# Substitutions at the interface of an antibody Fv with protocadherin-15

The target is a cadherin domain of human protocadherin-15, a component of the tip links of inner-ear hair cells. The site is a patch of β-strands and the loops beside them.

Target sequence: TMPSYQGYILESAPVGATISDSLNLTSPLRIVALDKDIEDTKDPELHLFLNDYTSVFTVTQTGITRYLTLLQPVDREEQQTYTFSITAFDGVQESEPVIVNIQVMDANDNTPTF

Starting Fv: VH: QVQLQESGPGLVKPSETLSLTCTVSGFSISYYNHHWVRQAPGKGLEWLGVIRLGGNTKYNTPFTSRLTISVDTSKNQFSLKLSSVTAADTAVYYCARDDDNAFDHWGQGTLVTVSS VL: EIVLTQSPDFQSVTPKEKVTITCRASQSVRNFLHWYQQKPDQSPKLLIKHASILESGIPSRFSGSGSGTDFTLTINSLEAEDAATYYCQQSLSYPLTFGQGTKLEIK

All structures and outcomes described here come from computation, and none has been measured experimentally. Residues are numbered sequentially along each chain, without an antibody numbering scheme. Each round is compared with the reference, the best design up to that point.

In the starting model, VH Tyr31 and Leu53 rest on the target's strands. VH Asn33, Arg52 and Asp100, together with VL Phe32, meet the target loop running from Asn51 to Ser55.

## CDR-H3 and CDR-H2 beside the target's Asn51 loop

Round 1 tests VH Asp98→Gln in CDR-H3, where the aspartate only grazes target Asn51. With this substitution, the Fv is predicted to bind the target far less tightly. No reliable pose emerges. So slight a contact does not explain the loss, although the aspartate may help to shape its own loop.

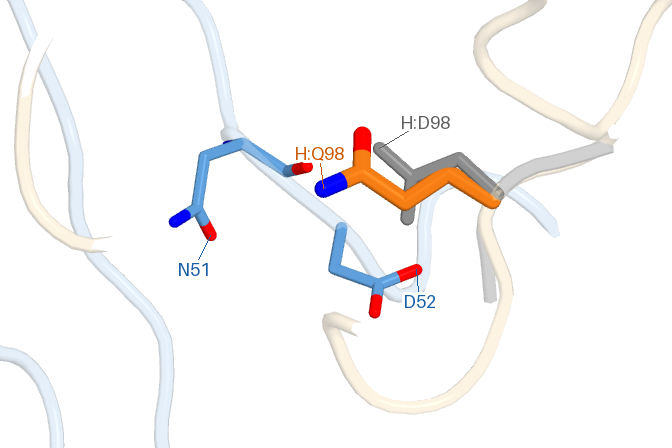
VH Asp98→Gln near target Asn51 and Asp52, with the previous Fv laid onto the new pose, the old side chain in gray, the new one in orange and target residues in blue. Only one of the repeated predictions is pictured each time, with dashes for its possible hydrogen bonds; the description keeps to bonds found in a majority of the models.

Round 2 introduces VH Arg52→Phe in CDR-H2. The arginine forms a salt bridge with target Asp52 and both hydrogen-bonds to and lies against target Tyr53. The predicted affinity falls steeply, and the Fv can no longer be placed with confidence. A phenyl ring offers neither charge nor hydrogen bonds, which probably leaves this polar loop without a suitable partner.

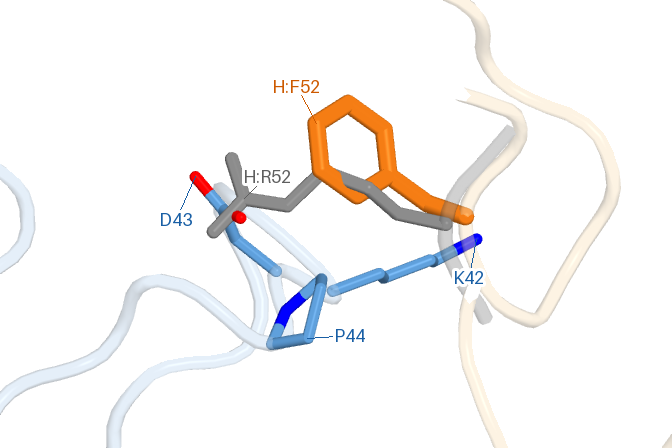
VH Arg52→Phe, with the previous Fv laid onto the new pose and target Lys42, Asp43 and Pro44 drawn.

Round 3 makes VH Asp99→Arg, replacing a CDR-H3 residue in marginal contact with target Leu50 and Asn51. The substitution favors binding in the model and enters the reference. The arginine lies against target Glu94 and forms a salt bridge with it. VH Tyr32 gains contact with target Asn51 and Pro97, while VH Asp100 loses its hydrogen bond to target Thr54. The likely benefit is that a long, positive side chain replaces a negative one near a target carboxylate.

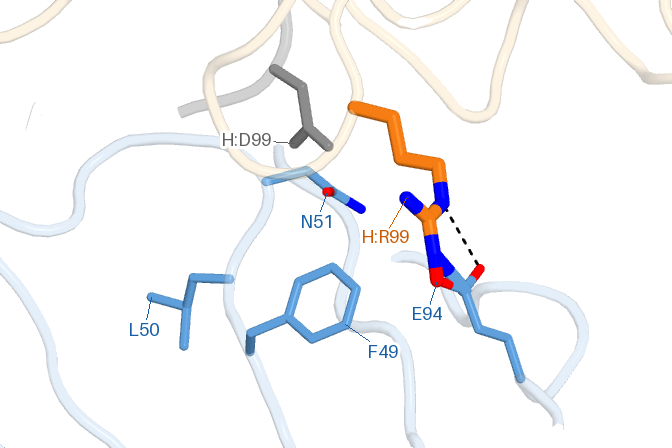
VH Asp99→Arg with target Phe49, Leu50, Asn51 and Glu94.

Round 4 applies VH Asp98→Gln to the new reference, in which the aspartate has no persistent target contact. Once it is introduced, the Fv becomes a much weaker predicted binder, again without a dependable pose. The same result in two backgrounds suggests a structural role within the antibody.

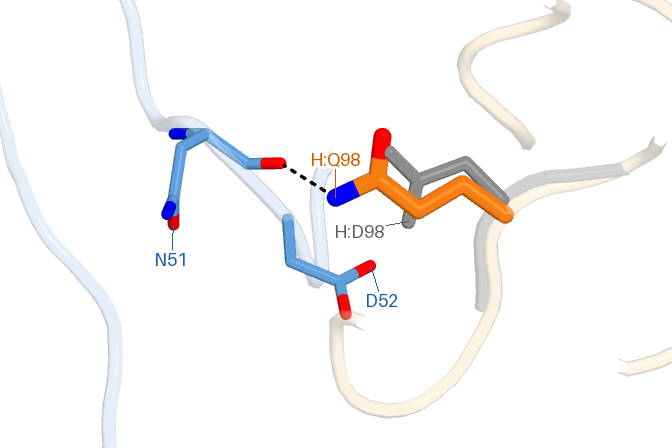
VH Asp98→Gln near target Asn51 and Asp52, with the previous Fv superimposed on the new pose.

Round 5 tests VH Asp100→Ile. The aspartate rests on target Phe49 and hydrogen-bonds through its backbone to target Asn51. With isoleucine, the Fv is expected to bind more tightly, and this design becomes the reference. The new side chain spans target Phe49, Thr87 and Glu94. Its neighbors gain hydrogen bonds to the target backbone, VH Arg99 at target Ser95 and VH Asn101 at target Leu50 and Asn51. Removing another negative charge near target Glu94 plausibly lets CDR-H3 settle more closely.

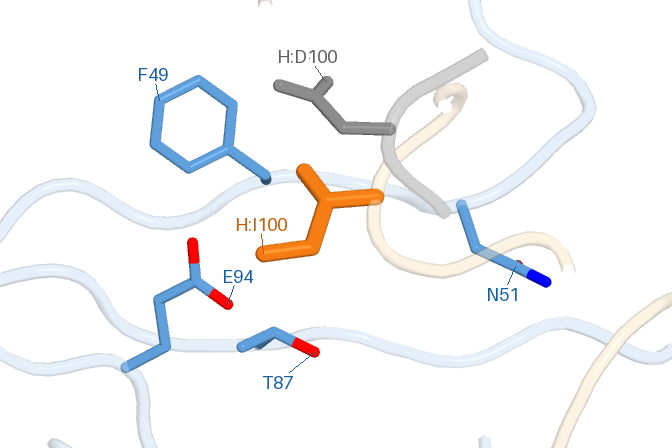
VH Asp100→Ile with target Phe49, Asn51, Thr87 and Glu94.

## CDR-H3 and the adjoining VL loops

Round 6 combines VH Ile100→Ser + VL Ile53→Thr. The VH isoleucine contacts target Phe49, Thr87 and Glu94, and the VL isoleucine, in CDR-L2, contacts target Phe89. With the pair, the computed affinity falls. The serine still touches target Phe49 and hydrogen-bonds to target Thr87 and Glu94, and the threonine stays against target Phe89. However, hydrogen bonds from VH Asn101 to target Asn51 and from VL Tyr94 to target Asp52 disappear. These losses may contribute, but neither substitution can be blamed alone.

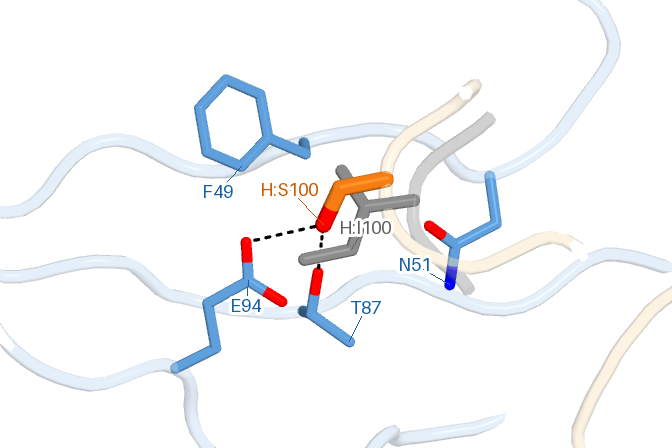
VH Ile100→Ser with target Phe49, Asn51, Thr87 and Glu94.

Round 7 introduces VL Ser93→Asn at a CDR-L3 position with no lasting target contact. The substitution has a neutral influence on predicted binding and is not retained. The asparagine merely brushes target Ser55, probably too lightly to matter.

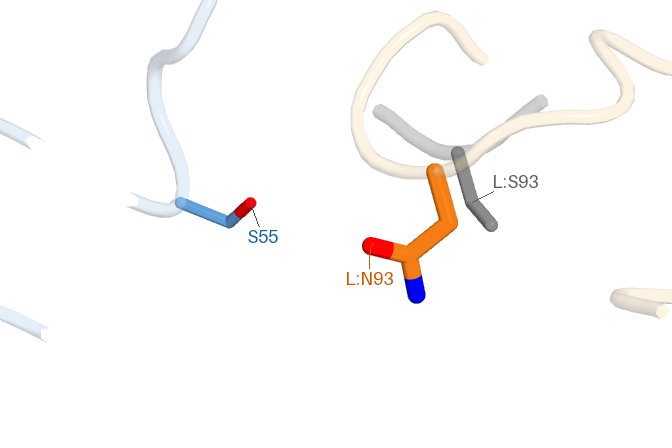
VL Ser93→Asn beside target Ser55.

Round 8 makes VH Asn101→Met, where the asparagine hydrogen-bonds to the backbone of target Leu50 and Asn51. The modelled Fv becomes neither a tighter nor a weaker binder, and the reference stands. Methionine lies against target Asn51 and Asp52, and packing increases at target Phe49 and Ile99. The added packing may offset the lost hydrogen bonds.

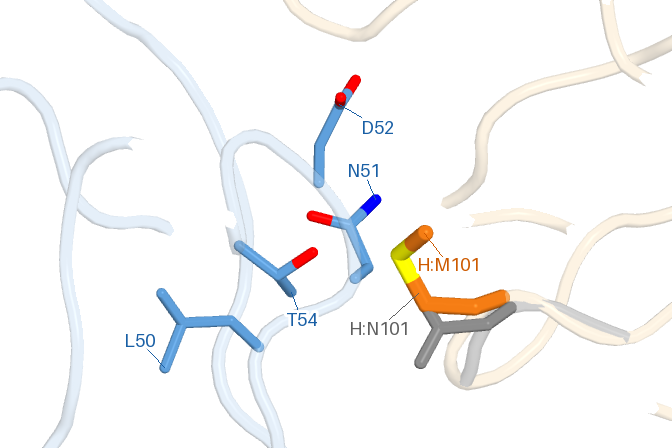
VH Asn101→Met with target Leu50, Asn51, Asp52 and Thr54.

## CDR-H2 and the surrounding loops

Round 9 combines VH Arg52→Asp + VH Ile100→Asp. The arginine engages target Asp52 and Tyr53, while the isoleucine covers target Phe49, Thr87 and Glu94. With both aspartates, the Fv is predicted to bind less tightly. The pose shifts, and VH Asp52 keeps a hydrogen bond to target Tyr53 but has no salt bridge. The bridge between VL Lys49 and target Glu94 is also lost. Each substitution puts an acid near a target acid, so repulsion is a plausible cause, although their shares are unknown.

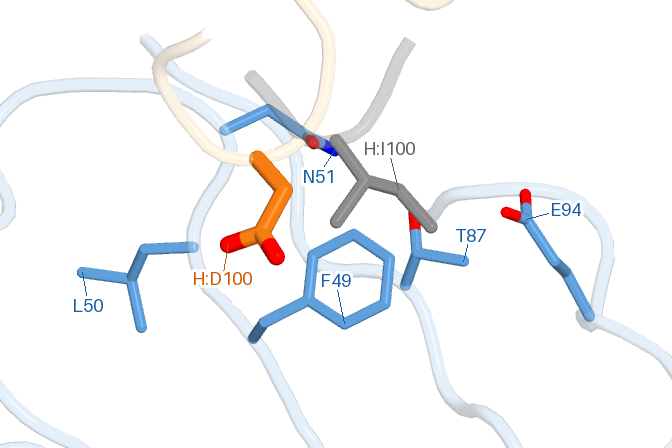
VH Ile100→Asp with target Phe49, Leu50, Asn51, Thr87 and Glu94.

Round 10 tests VH Gly54→Ile, at a glycine that scarcely reaches target Thr83. The computed affinity stays about where it was, and glycine is kept. The isoleucine packs against target Thr83, but VH Leu53 loses that contact and VH Arg52 loses its hydrogen bond to target Tyr53. The extra bulk seems to trade one interaction for others.

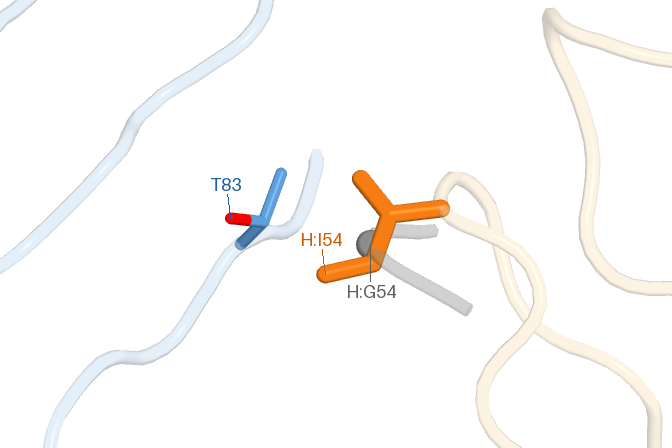
VH Gly54→Ile beside target Thr83.

Round 11 introduces VH Asn56→Met, where the asparagine lightly touches target Tyr53 and Gln79. The substitution is essentially neutral for predicted binding and is not carried forward. Methionine rests on target Gln79, at the rim of the site, where added contact is probably too exposed to contribute much.

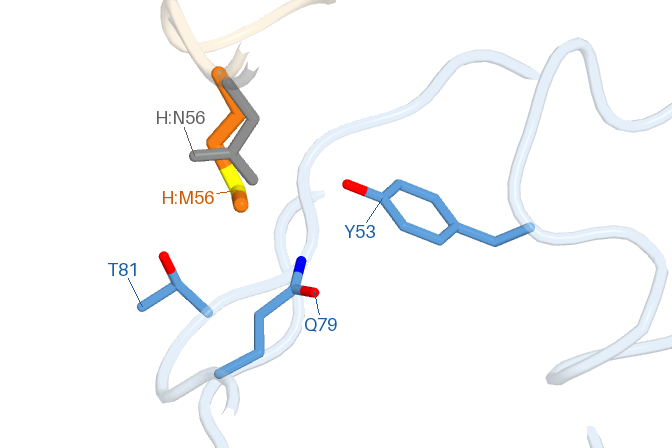
VH Asn56→Met with target Tyr53, Gln79 and Thr81.

Round 12 pairs VH His34→Trp + VH Ile100→Ser. The CDR-H1 histidine makes no stable target contact, whereas the isoleucine meets target Phe49, Thr87 and Glu94. Once both are introduced, the Fv is expected to be about as strong a binder as before, so the reference is unchanged. The tryptophan also stays clear of the target. The serine touches target Phe49 and hydrogen-bonds to target Glu94 and, through its backbone, target Asn51. Polar contacts may compensate for lost packing, but an indirect effect of the tryptophan cannot be excluded.

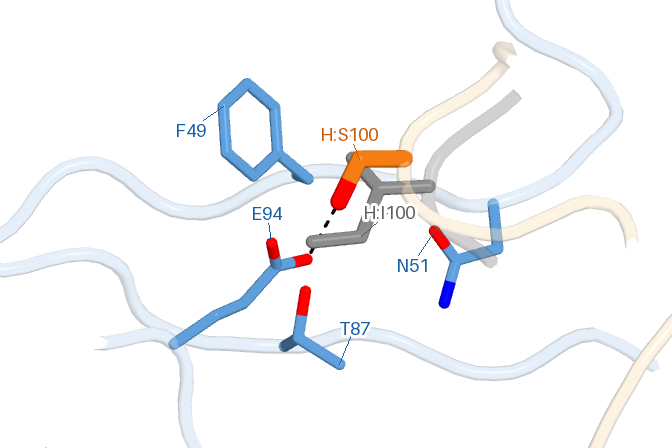
VH Ile100→Ser among target Phe49, Asn51, Thr87 and Glu94.

Round 13 tests VH Leu53→Val + VL Ile53→Glu. The leucine lies along target Thr83, Phe84 and Ser85, and the isoleucine touches target Phe89. In the model, the Fv appears to bind about as tightly, and neither substitution is kept. Valine contacts target Phe84 and Ile99, while the glutamate finds no steady partner. VH Ile100 loses contact with target Thr87 and Glu94, but VH Tyr31 gains hydrogen bonds to target Ser85 and Glu96, which may balance the losses.

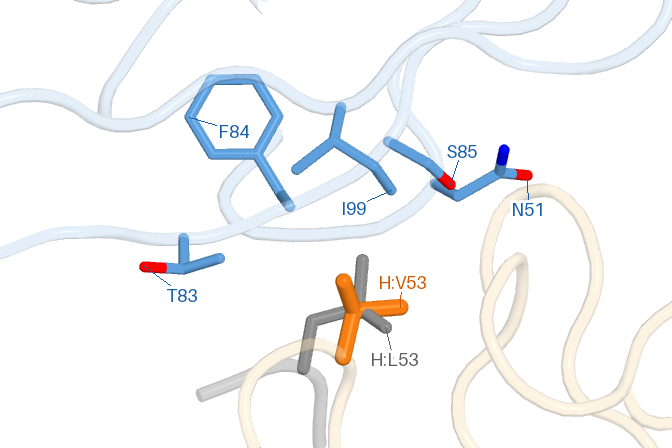
VH Leu53→Val with target Asn51, Thr83, Phe84, Ser85 and Ile99.

Round 14 combines VH Leu53→Ile + VH Ile100→Ser, replacing the leucine on target Thr83, Phe84 and Ser85 and the isoleucine on target Phe49, Thr87 and Glu94. The predicted affinity rises slightly, and both substitutions enter the reference. VH Ile53 contacts target Thr83, Phe84 and Ile99. VH Ser100 rests on target Phe49 and hydrogen-bonds to target Thr87 and Glu94, and VH Asn33 gains a hydrogen bond to target Asn51. The bonds from VH Asn101 and VL Tyr94 that were lost in rounds 6 and 12 survive here. This may explain the small gain, which can be credited only to the pair.

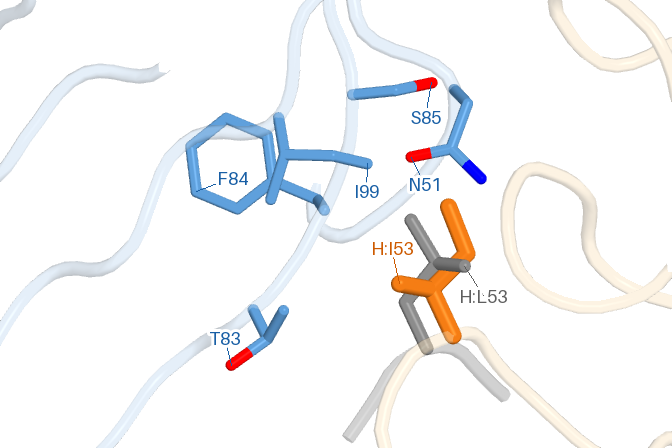
VH Leu53→Ile with target Asn51, Thr83, Phe84, Ser85 and Ile99.

## CDR-H3 opposite target Glu94

Round 15 makes VH Arg99→Asp. In the current reference, the arginine lies against target Glu94 and hydrogen-bonds to the backbone of target Glu94 and Ser95. The substitution strongly disfavors binding in the model. Those contacts vanish, and the aspartate's carboxylate sits close to that of target Glu94. Repulsion and lost hydrogen bonds probably both contribute, consistent with round 3.

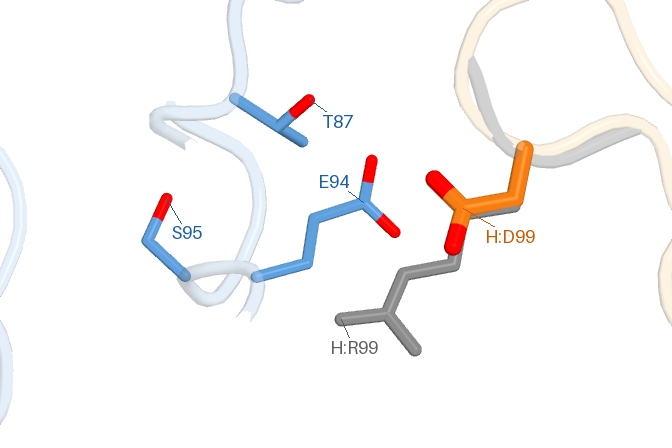
VH Arg99→Asp with target Thr87, Glu94 and Ser95.

Round 16 tests VH Arg99→Lys, at the same arginine contacting target Glu94 and Ser95. Once lysine is introduced, the Fv is predicted to be neither a tighter nor a weaker binder, and arginine is retained. Lysine keeps the packing on target Glu94 and the hydrogen bond to the backbone of target Ser95, suggesting that either long, positive side chain serves.

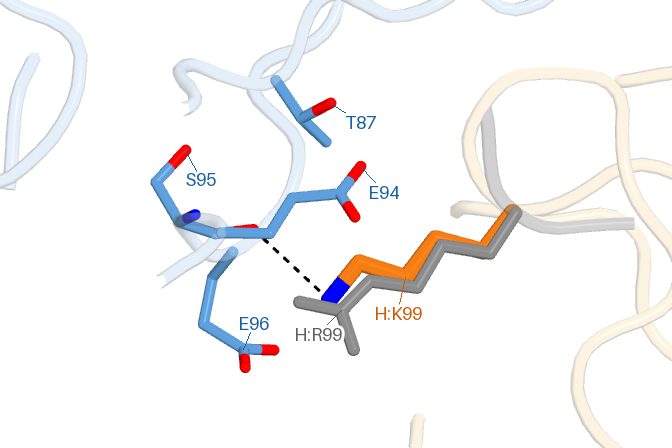
VH Arg99→Lys with target Thr87, Glu94, Ser95 and Glu96.

## The interface as a whole

The best design is that of round 14, which differs from the start by VH Leu53→Ile + VH Asp99→Arg + VH Asp100→Ser. Its interface is modelled with confidence, and its predicted binding is far better than that of the starting Fv.

Final Fv: VH: QVQLQESGPGLVKPSETLSLTCTVSGFSISYYNHHWVRQAPGKGLEWLGVIRIGGNTKYNTPFTSRLTISVDTSKNQFSLKLSSVTAADTAVYYCARDRSNAFDHWGQGTLVTVSS VL: EIVLTQSPDFQSVTPKEKVTITCRASQSVRNFLHWYQQKPDQSPKLLIKHASILESGIPSRFSGSGSGTDFTLTINSLEAEDAATYYCQQSLSYPLTFGQGTKLEIK

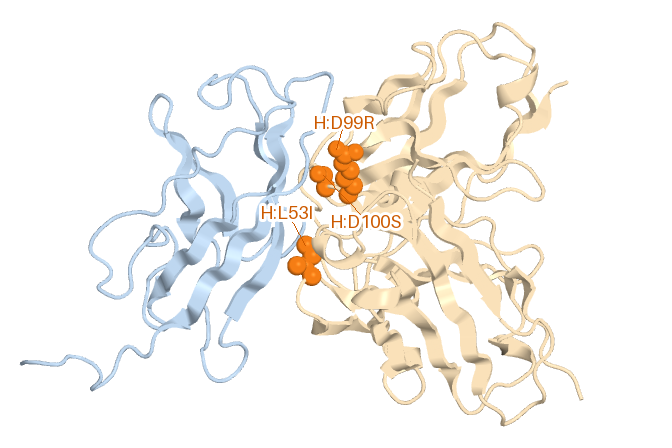
The final complex, with the target in pale blue, the Fv in pale orange and the side chains that differ from the start as orange spheres.

The predictions favor a binder that complements the target's acidic Asp52 and Glu94. Target Asp52 is met by VH Arg52, supported by hydrogen bonds from VH Asn33 and VL Tyr94. Target Glu94 is met by arginine or lysine at VH 99, alongside framework residue VL Lys49. VH 100 favors an uncharged side chain that reaches target Phe49, Thr87 and Glu94, either isoleucine or, depending on the accompanying substitution, serine. Aliphatic residues suit VH 53, against target Phe84, and VL 53, against target Phe89.

Larger side chains tried at VH 54, 56 and 101 and at VL 93 bring no predicted gain. The predictions argue against acidic residues at VH 99 and 100, against phenylalanine at VH 52, and against exchanging VH Asp98 for glutamine, even though that aspartate hardly meets the target.